Student: The target is the hydrogenase maturation factor HypA from Ignavibacterium.

Target sequence: MHELSIAQNIIQIVNSSVEKDKLSLVDKIYLKIGLLSNVLIESLNFSYTSIIDNTPLKNSILYIELLPIKIRCNDCNEINTTNDFIFTCPDCKSSAINVISGDEMIISSIHLKDESE

Starting minibinder: DIMEEFEQVRRAAFTYVRREAERTGRMSEEQLERALERLERRLDRVEERIRAGEKFADEEELIDRLAEIVFAVLQ

Backbone model:
Amino acid sequence: MHELSIAQNIIQIVNSSVEKDKLSLVDKIYLKIGLLSNVLIESLNFSYTSIIDNTPLKNSILYIELLPIKIRCNDCNEINTTNDFIFTCPDCKSSAINVISGDEMIISSIHLKDESE
Amino acid sequence: DIMEEFEQVRRAAFTYVRREAERTGRMSEEQLERALERLERRLDRVEERIRAGEKFADEEELIDRLAEIVFAVLQ
Repeated sequence: MHELSIAQNIIQIVNSSVEKDKLSLVDKIYLKIGLLSNVLIESLNFSYTSIIDNTPLKNSILYIELLPIKIRCNDCNEINTTNDFIFTCPDCKSSAINVISGDEMIISSIHLKDESE
Repeated sequence: DIMEEFEQVRRAAFTYVRREAERTGRMSEEQLERALERLERRLDRVEERIRAGEKFADEEELIDRLAEIVFAVLQ
């Protein structure tokens, strides 16, 4: 499952980014995911929930923002965004298109609970 | 080993359903209770099949199977 592999990768990054004794304080993990990744949000959330159950991250939640696809036209050099998979230039209708972004998976921030004491 | 994995994903299924109901606010307490009862019955049947010898290729297949049940219960 594509989403399970993504969830496992997220956990690896969080484990390497947060001190071991503070992992249980991780509250929210903010993700930016490109539309070309074809990620099913509900499947990603369930996969994440399943693999964190017996870990210090068990109380953490994913917050996911979907990013549009960026294209550059080779004929007019304009950069446009698109949310569909039909790649023609909206300005000049050329099919000479380069996709310049759309497959991102970025952990943009990790929010920890306030540690009182 | 398959039973240990099943129990882990089973716990996650209940956790997920409760969290999703709380996050969306779209379910009354009565609706949530009925959804959890349906989830329990379906998961009990999966457990029975595992005890009777049904096999899963890996953890991914198990998660996929239980995800289908979870999403159906939340409809």

All structures and binding effects here are computed predictions, not measurements.

The first trial changes the binder's Ala12 to Gly and Tyr16 to Phe. In its first helix, Ala12 rests on the target's Thr49 and Ser50, and Tyr16 on Asn45 and Phe46. What's the verdict?

Tutor: Unfavorable: much weaker predicted binding. No reliable bound pose emerges, so the loss of a methyl group and of a hydroxyl can't be judged separately. The starting design remains the parent sequence.

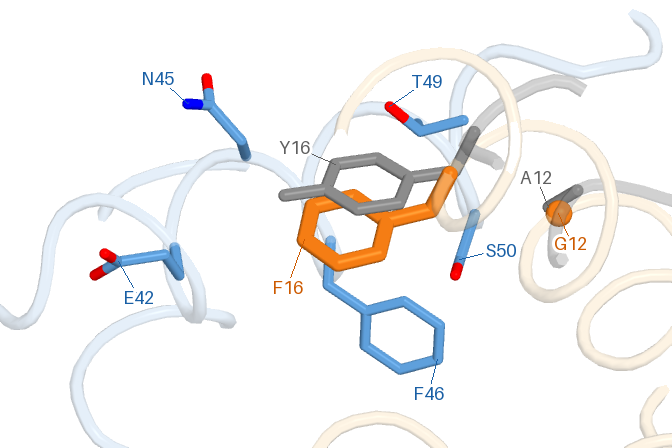
Binder Ala12 to Gly and Tyr16 to Phe near target Asn45, Phe46, Thr49 and Ser50, with old side chains gray, new ones orange and target residues blue. Dashes in these pictures mark polar contacts in a single prediction; only those that persist from model to model count as bonds in the text.

Student: Next, Tyr16 to Phe comes with Ala72 to Ser, in the third helix, where Ala72 has no steady target contact. Is the effect positive, negative or null?

Tutor: Negative, as predicted. The binder's placement is uncertain, leaving no contacts to explain the drop.

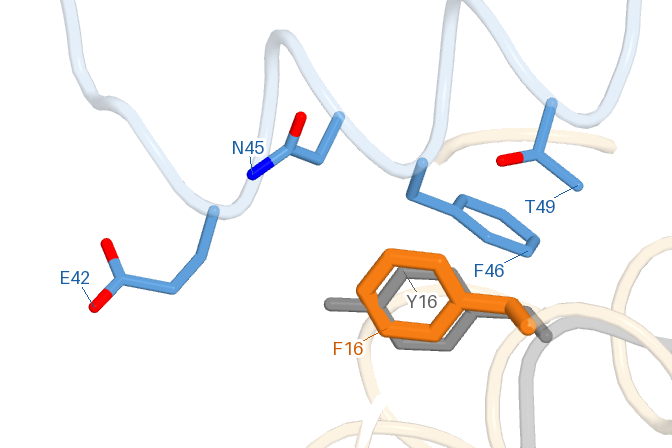
Binder Tyr16 to Phe near target Glu42, Asn45, Phe46 and Thr49.

Student: Is Tyr16 to Phe with Leu66 to Ile deleterious? Leu66 packs against the target's Phe46.

Tutor: Yes, the prediction is severely deleterious, with no dependable pose. Isoleucine branches close to the backbone and may fit this helix less well, though either mutation could be responsible.

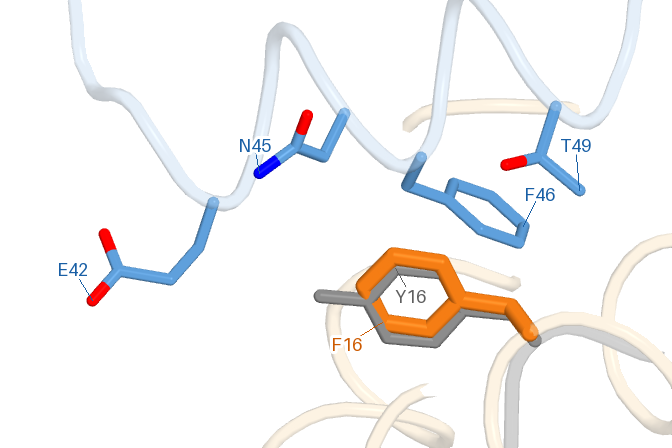
Binder Tyr16 to Phe beside target Asn45 and Phe46.

Student: The binder's Ile63 touches target Leu4, Phe46 and Ser50, and its Phe71 touches Glu42. Do Ile63 to Phe and Phe71 to Tyr together do anything?

Tutor: Yes, they greatly weaken predicted binding, and the complex is poorly defined. Both add bulk to the third helix, which may disturb a close fit.

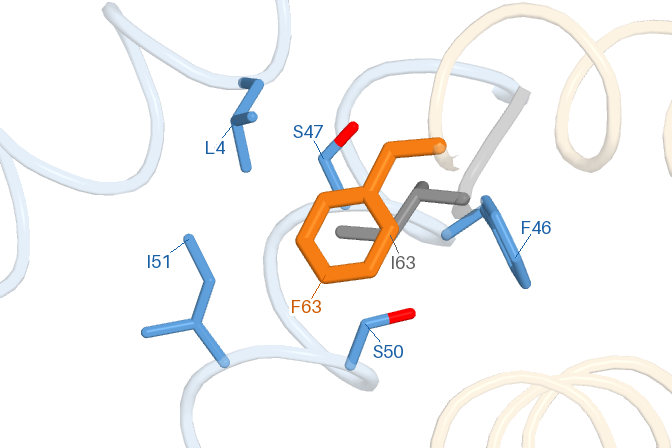
Binder Ile63 to Phe among target Leu4, Phe46 and Ser50.

Student: Might Tyr16 to Phe with Glu60 to Asp bind more poorly? Glu60 lies against the target's Met1 and Leu4 and hydrogen-bonds to the Met1 backbone.

Tutor: Yes, far poorer binding is expected, without a trustworthy pose. Aspartate keeps the charge but may be too short for that bond; its share of the loss is unknown.

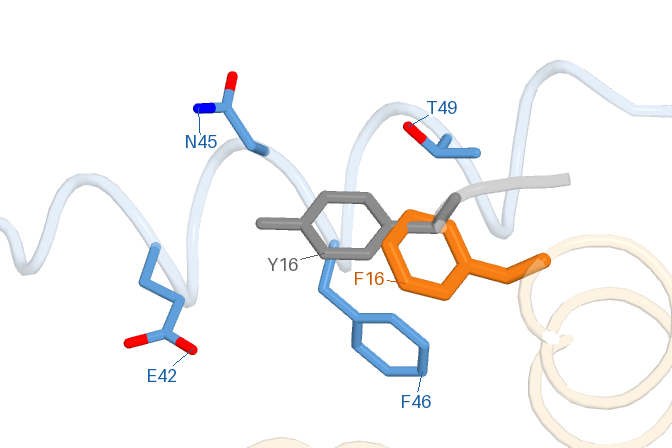
Binder Tyr16 to Phe with target Glu42, Asn45, Phe46 and Thr49.

Student: What's the effect of Tyr16 to Thr with Ile63 to Tyr? Both original residues touch the target's Phe46.

Tutor: Negative, and the predicted loss is large. No clear pose forms. Removing a ring on one side of Phe46 and adding one on the other plausibly spoils the fit.

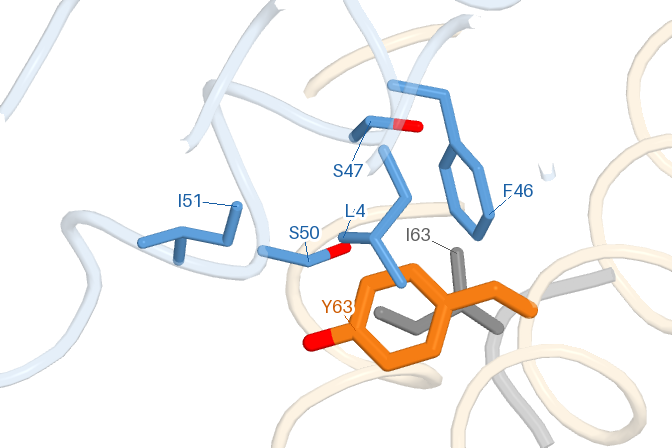
Binder Ile63 to Tyr near target Leu4, Phe46 and Ser50.

Student: What's the verdict on Ile63 to Leu and Phe71 to His, at the contacts with target Leu4, Phe46, Ser50 and Glu42?

Tutor: Unfavorable: far weaker modelled binding, and an unresolved pose. Leucine changes shape while histidine adds polarity, and either could matter. The parent sequence is unchanged.

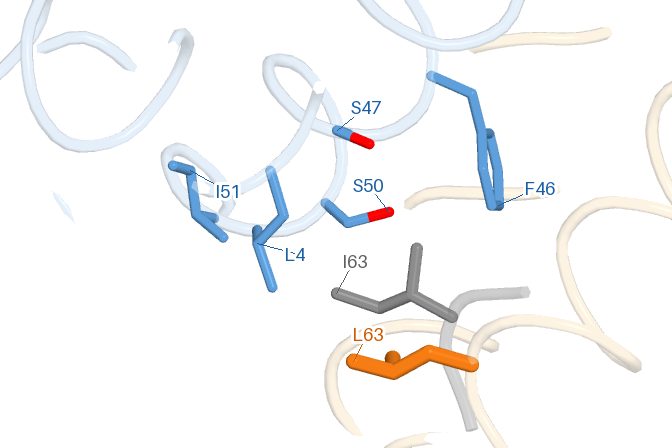
Binder Ile63 to Leu, laid onto the parent's pose, near target Leu4, Phe46 and Ser50.

Student: Now Tyr16 to Phe joins Glu59 to Ile. Glu59, in the third helix, only grazes the target's Ile51. Positive, negative or null?

Tutor: Positive, with a large predicted gain, so both mutations enter the parent sequence. Phe16 keeps the packing on target Asn45 and Phe46, while Ile59 makes no steady contact. The binder's Phe71 gains target Ser43, although its Glu20 comes near the like-charged Glu42. These contacts hardly explain the gain. Since Phe16 also appears in losing pairs, the combination may be what matters.

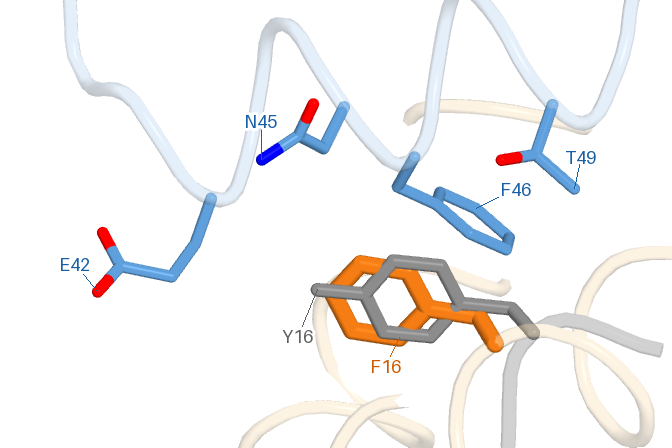
Binder Tyr16 to Phe alongside target Glu42, Asn45, Phe46 and Thr49.

Student: Is Glu22 to Ala with Leu66 to Ile deleterious? Glu22 has no regular target contact, and Leu66 leans on target Phe46.

Tutor: Yes, deleterious in the prediction. Ile66 still meets Phe46 and Ala22 stays clear, but the binder's Phe71 loses target Ser43. The different branching may shift the third helix.

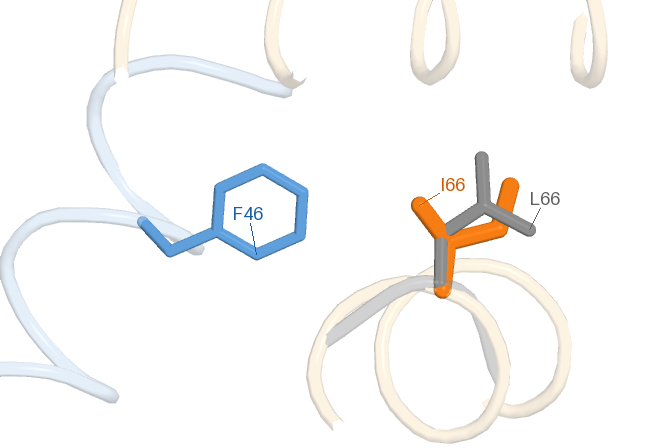
Binder Leu66 to Ile beside target Phe46.

Student: Does Ala12 to Gly with Leu66 to Ile do anything? The old residues cover target Thr49 and Ser50, and Phe46, respectively.

Tutor: Yes, it sharply weakens computed binding. Gly12 and Ile66 only brush the target, and the binder's Val9 loses Phe46. Packing around that ring seems to loosen from both helices.

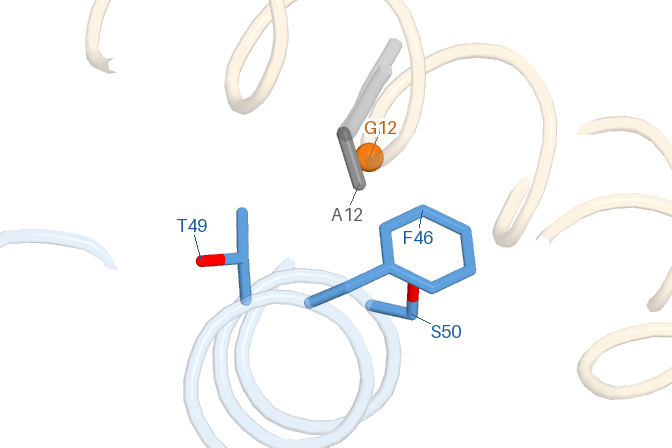
Binder Ala12 to Gly facing target Phe46, Thr49 and Ser50.

Student: Might Glu22 to Ala with Ala52 to Ser bind more poorly? Neither position steadily touches the target.

Tutor: No, binding should be similar, and the parent sequence stays. Both remain out of contact, and binder Glu20 is no longer close to target Glu42, with no evident benefit. This suggests that Ile66 was the costlier partner when paired with Ala22.

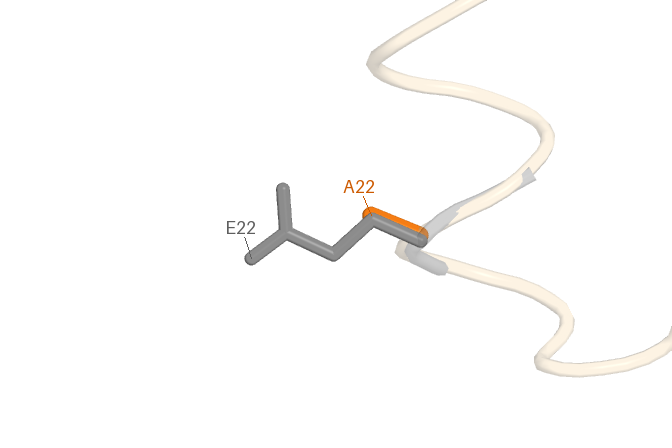
Binder Glu22 to Ala, with no target residue close enough to draw.

Student: The binder's Arg11 forms a salt bridge with target Asp53, and its Ala67 sits against Phe46. What do Arg11 to Phe and Ala67 to Met do?

Tutor: Negative, heavily so in the prediction, with no credible pose. Phenylalanine cannot make the salt bridge, and methionine may crowd Phe46.

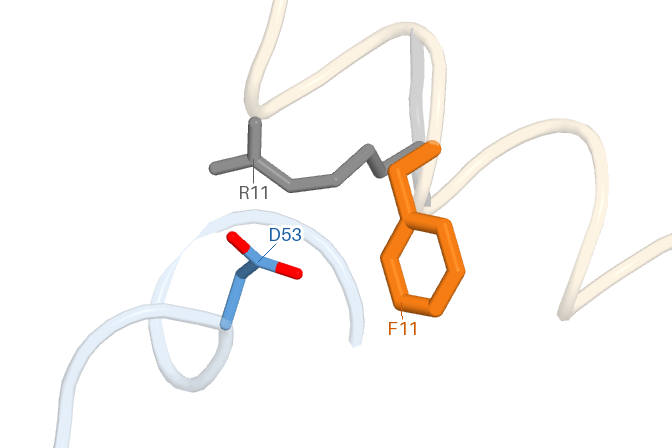
Binder Arg11 to Phe, laid onto the parent's pose, near target Asp53.

Student: What's the verdict on Ala12 to Gly with Glu29 to Pro? Ala12 lies on target Thr49 and Ser50; Glu29, in the second helix, has no lasting contact.

Tutor: Unfavorable: weaker predicted binding. Gly12 only skims the target and Pro29 stays away. The binder's Arg19 gains a hydrogen bond to the target's Ser60 backbone and its Phe71 reaches Phe46, but these apparently don't offset the lost packing or any cost of proline.

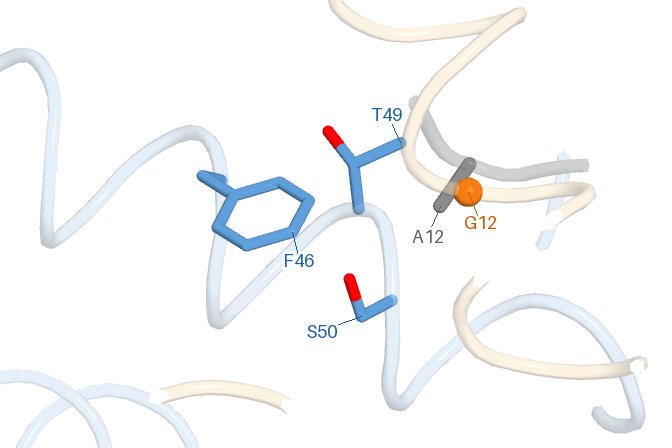
Binder Ala12 to Gly near target Phe46, Thr49 and Ser50.

Student: Take Val9 to Thr with Glu47 to Arg. Val9 touches target Phe46, while Glu47 makes no steady contact. Positive, negative or null?

Tutor: Negative, by a wide predicted margin, and the pose is unreliable. A hydroxyl may sit badly against Phe46, though the charge reversal could also disturb the binder.

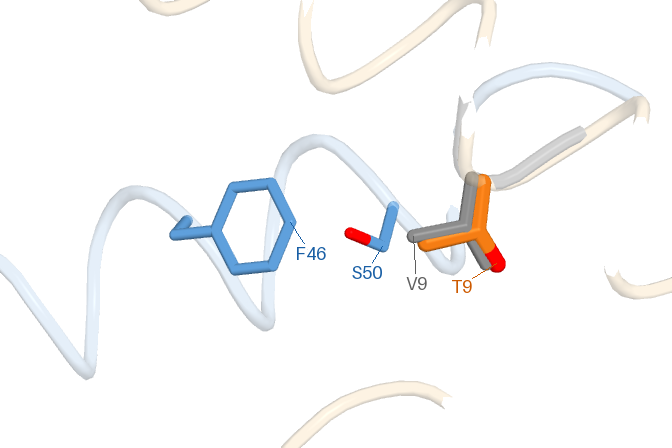
Binder Val9 to Thr near target Phe46 and Ser50.

Student: Is Ala12 to Gly with Glu68 to Pro deleterious? Ala12 still meets target Thr49 and Ser50, and Glu68, in the third helix, has no stable contact.

Tutor: No, it is predicted to be advantageous, and both join the parent sequence. The Gly12 backbone hydrogen-bonds to target Thr49, while Pro68 stays off the target. The binder's Phe16 and Arg19 now pack on Thr49, and Arg19 bonds to the Lys58 backbone, though binder Gln8 loses Asp53.

Glycine may let the first helix settle closer. Its earlier pairings all lose, so perhaps proline, which often bends helices, permits that fit here.

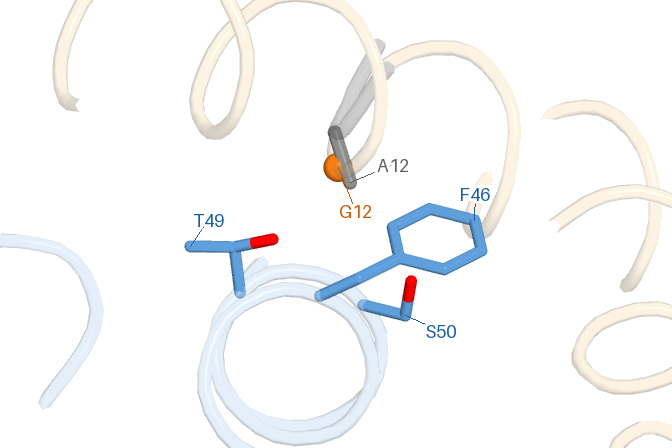
Binder Ala12 to Gly opposite target Phe46, Thr49 and Ser50.

Student: Ile63 now touches target Met1, Leu4, Phe46 and Ser50, and Phe71 touches Glu42, Ser43 and Phe46. Do Ile63 to Gln and Phe71 to Asp do anything?

Tutor: Yes, they weaken modelled binding drastically and leave no convincing pose. Both put polar groups at hydrophobic contacts, and aspartate may repel Glu42.

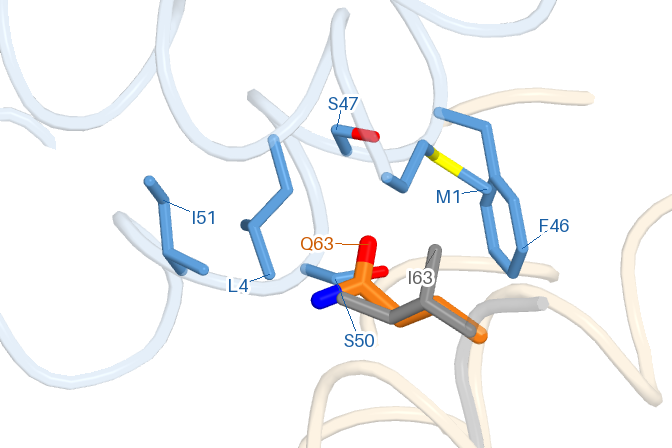
Binder Ile63 to Gln, laid onto the parent's pose, among target Met1, Leu4, Phe46 and Ser50.

Student: Might Val9 to Gln with Ala13 to Val bind more poorly? Both old residues press on target Phe46.

Tutor: Yes, much poorer binding is expected, with the placement in doubt. Larger side chains, one of them polar, may leave too little room for the ring.

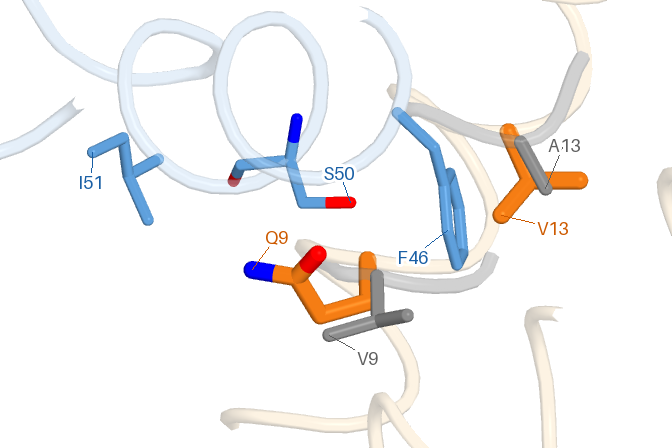
Binder Val9 to Gln and Ala13 to Val, laid onto the parent's pose, near target Phe46, Ser50 and Ile51.

Student: What about Val9 to Ile with Gly12 to Ala? Val9 contacts target Phe46, and Gly12 bonds to Thr49.

Tutor: Negative, according to the prediction. Ile9 keeps Phe46, Ala12 packs on Thr49 and Ser50, and binder Gln8 regains Asp53. But the backbone bond goes, the binder's Ala13 loses Phe46, and its Phe16 and Arg19 lose Thr49. The added bulk at either position may push the helix outward.

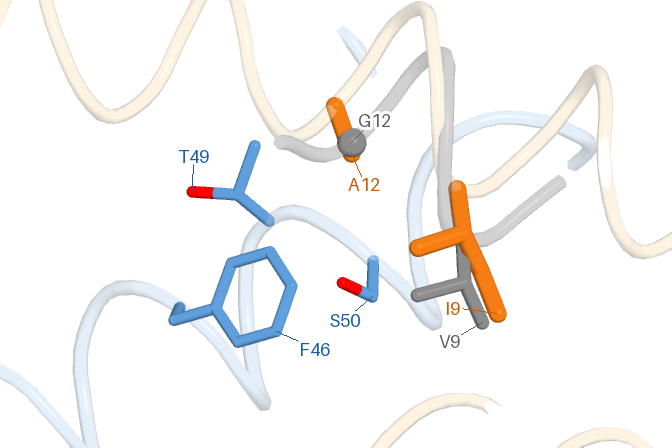
Binder Val9 to Ile and Gly12 to Ala against target Phe46, Thr49 and Ser50.

Student: Which design is best overall?

Tutor: The one carrying Ala12 to Gly, Tyr16 to Phe, Glu59 to Ile and Glu68 to Pro. It is predicted to bind far better than the start, with a confidently modelled interface.

Final sequence: DIMEEFEQVRRGAFTFVRREAERTGRMSEEQLERALERLERRLDRVEERIRAGEKFADIEELIDRLAPIVFAVLQ

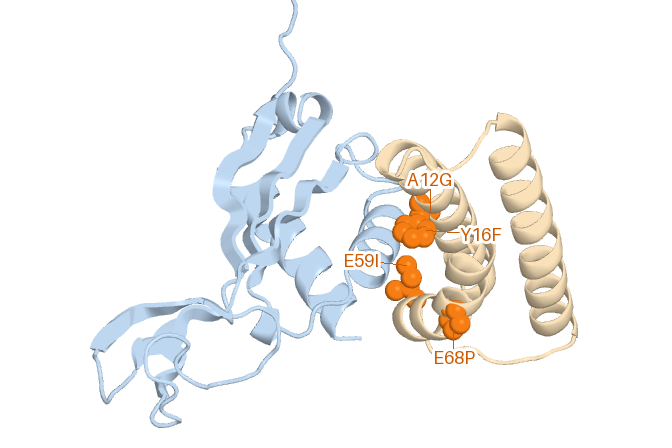
The final complex, with the target pale blue, the binder pale orange and side chains that differ from the start as orange spheres.

Student: What does this target want from a binder?

Tutor: The predictions favor a snug nonpolar cradle for the target's Phe46: small Val9, Ala13, Ala67 and Val70, branched Ile63, and aromatic Phe16 and Phe71 on the binder. Leucine is favored over isoleucine at nearby position 66. Target Thr49 is met by Thr15, Phe16, Arg19 and the Gly12 backbone, though glycine wins only alongside Pro68, and Phe16 only with Ile59 present.

Around that core, the favored binder keeps polar side chains with reach: Gln8 to the target's Ser50 backbone, Arg11 to Asp53, Arg19 to the Lys58 and Ser60 backbones, and Glu60 to the Met1 backbone.

The predictions argue against extra bulk or polarity around Phe46, replacing Ile63 or Phe71, and giving up the salt bridge. Because every mutation comes paired, these preferences are inferences, and each may depend on the rest of the sequence.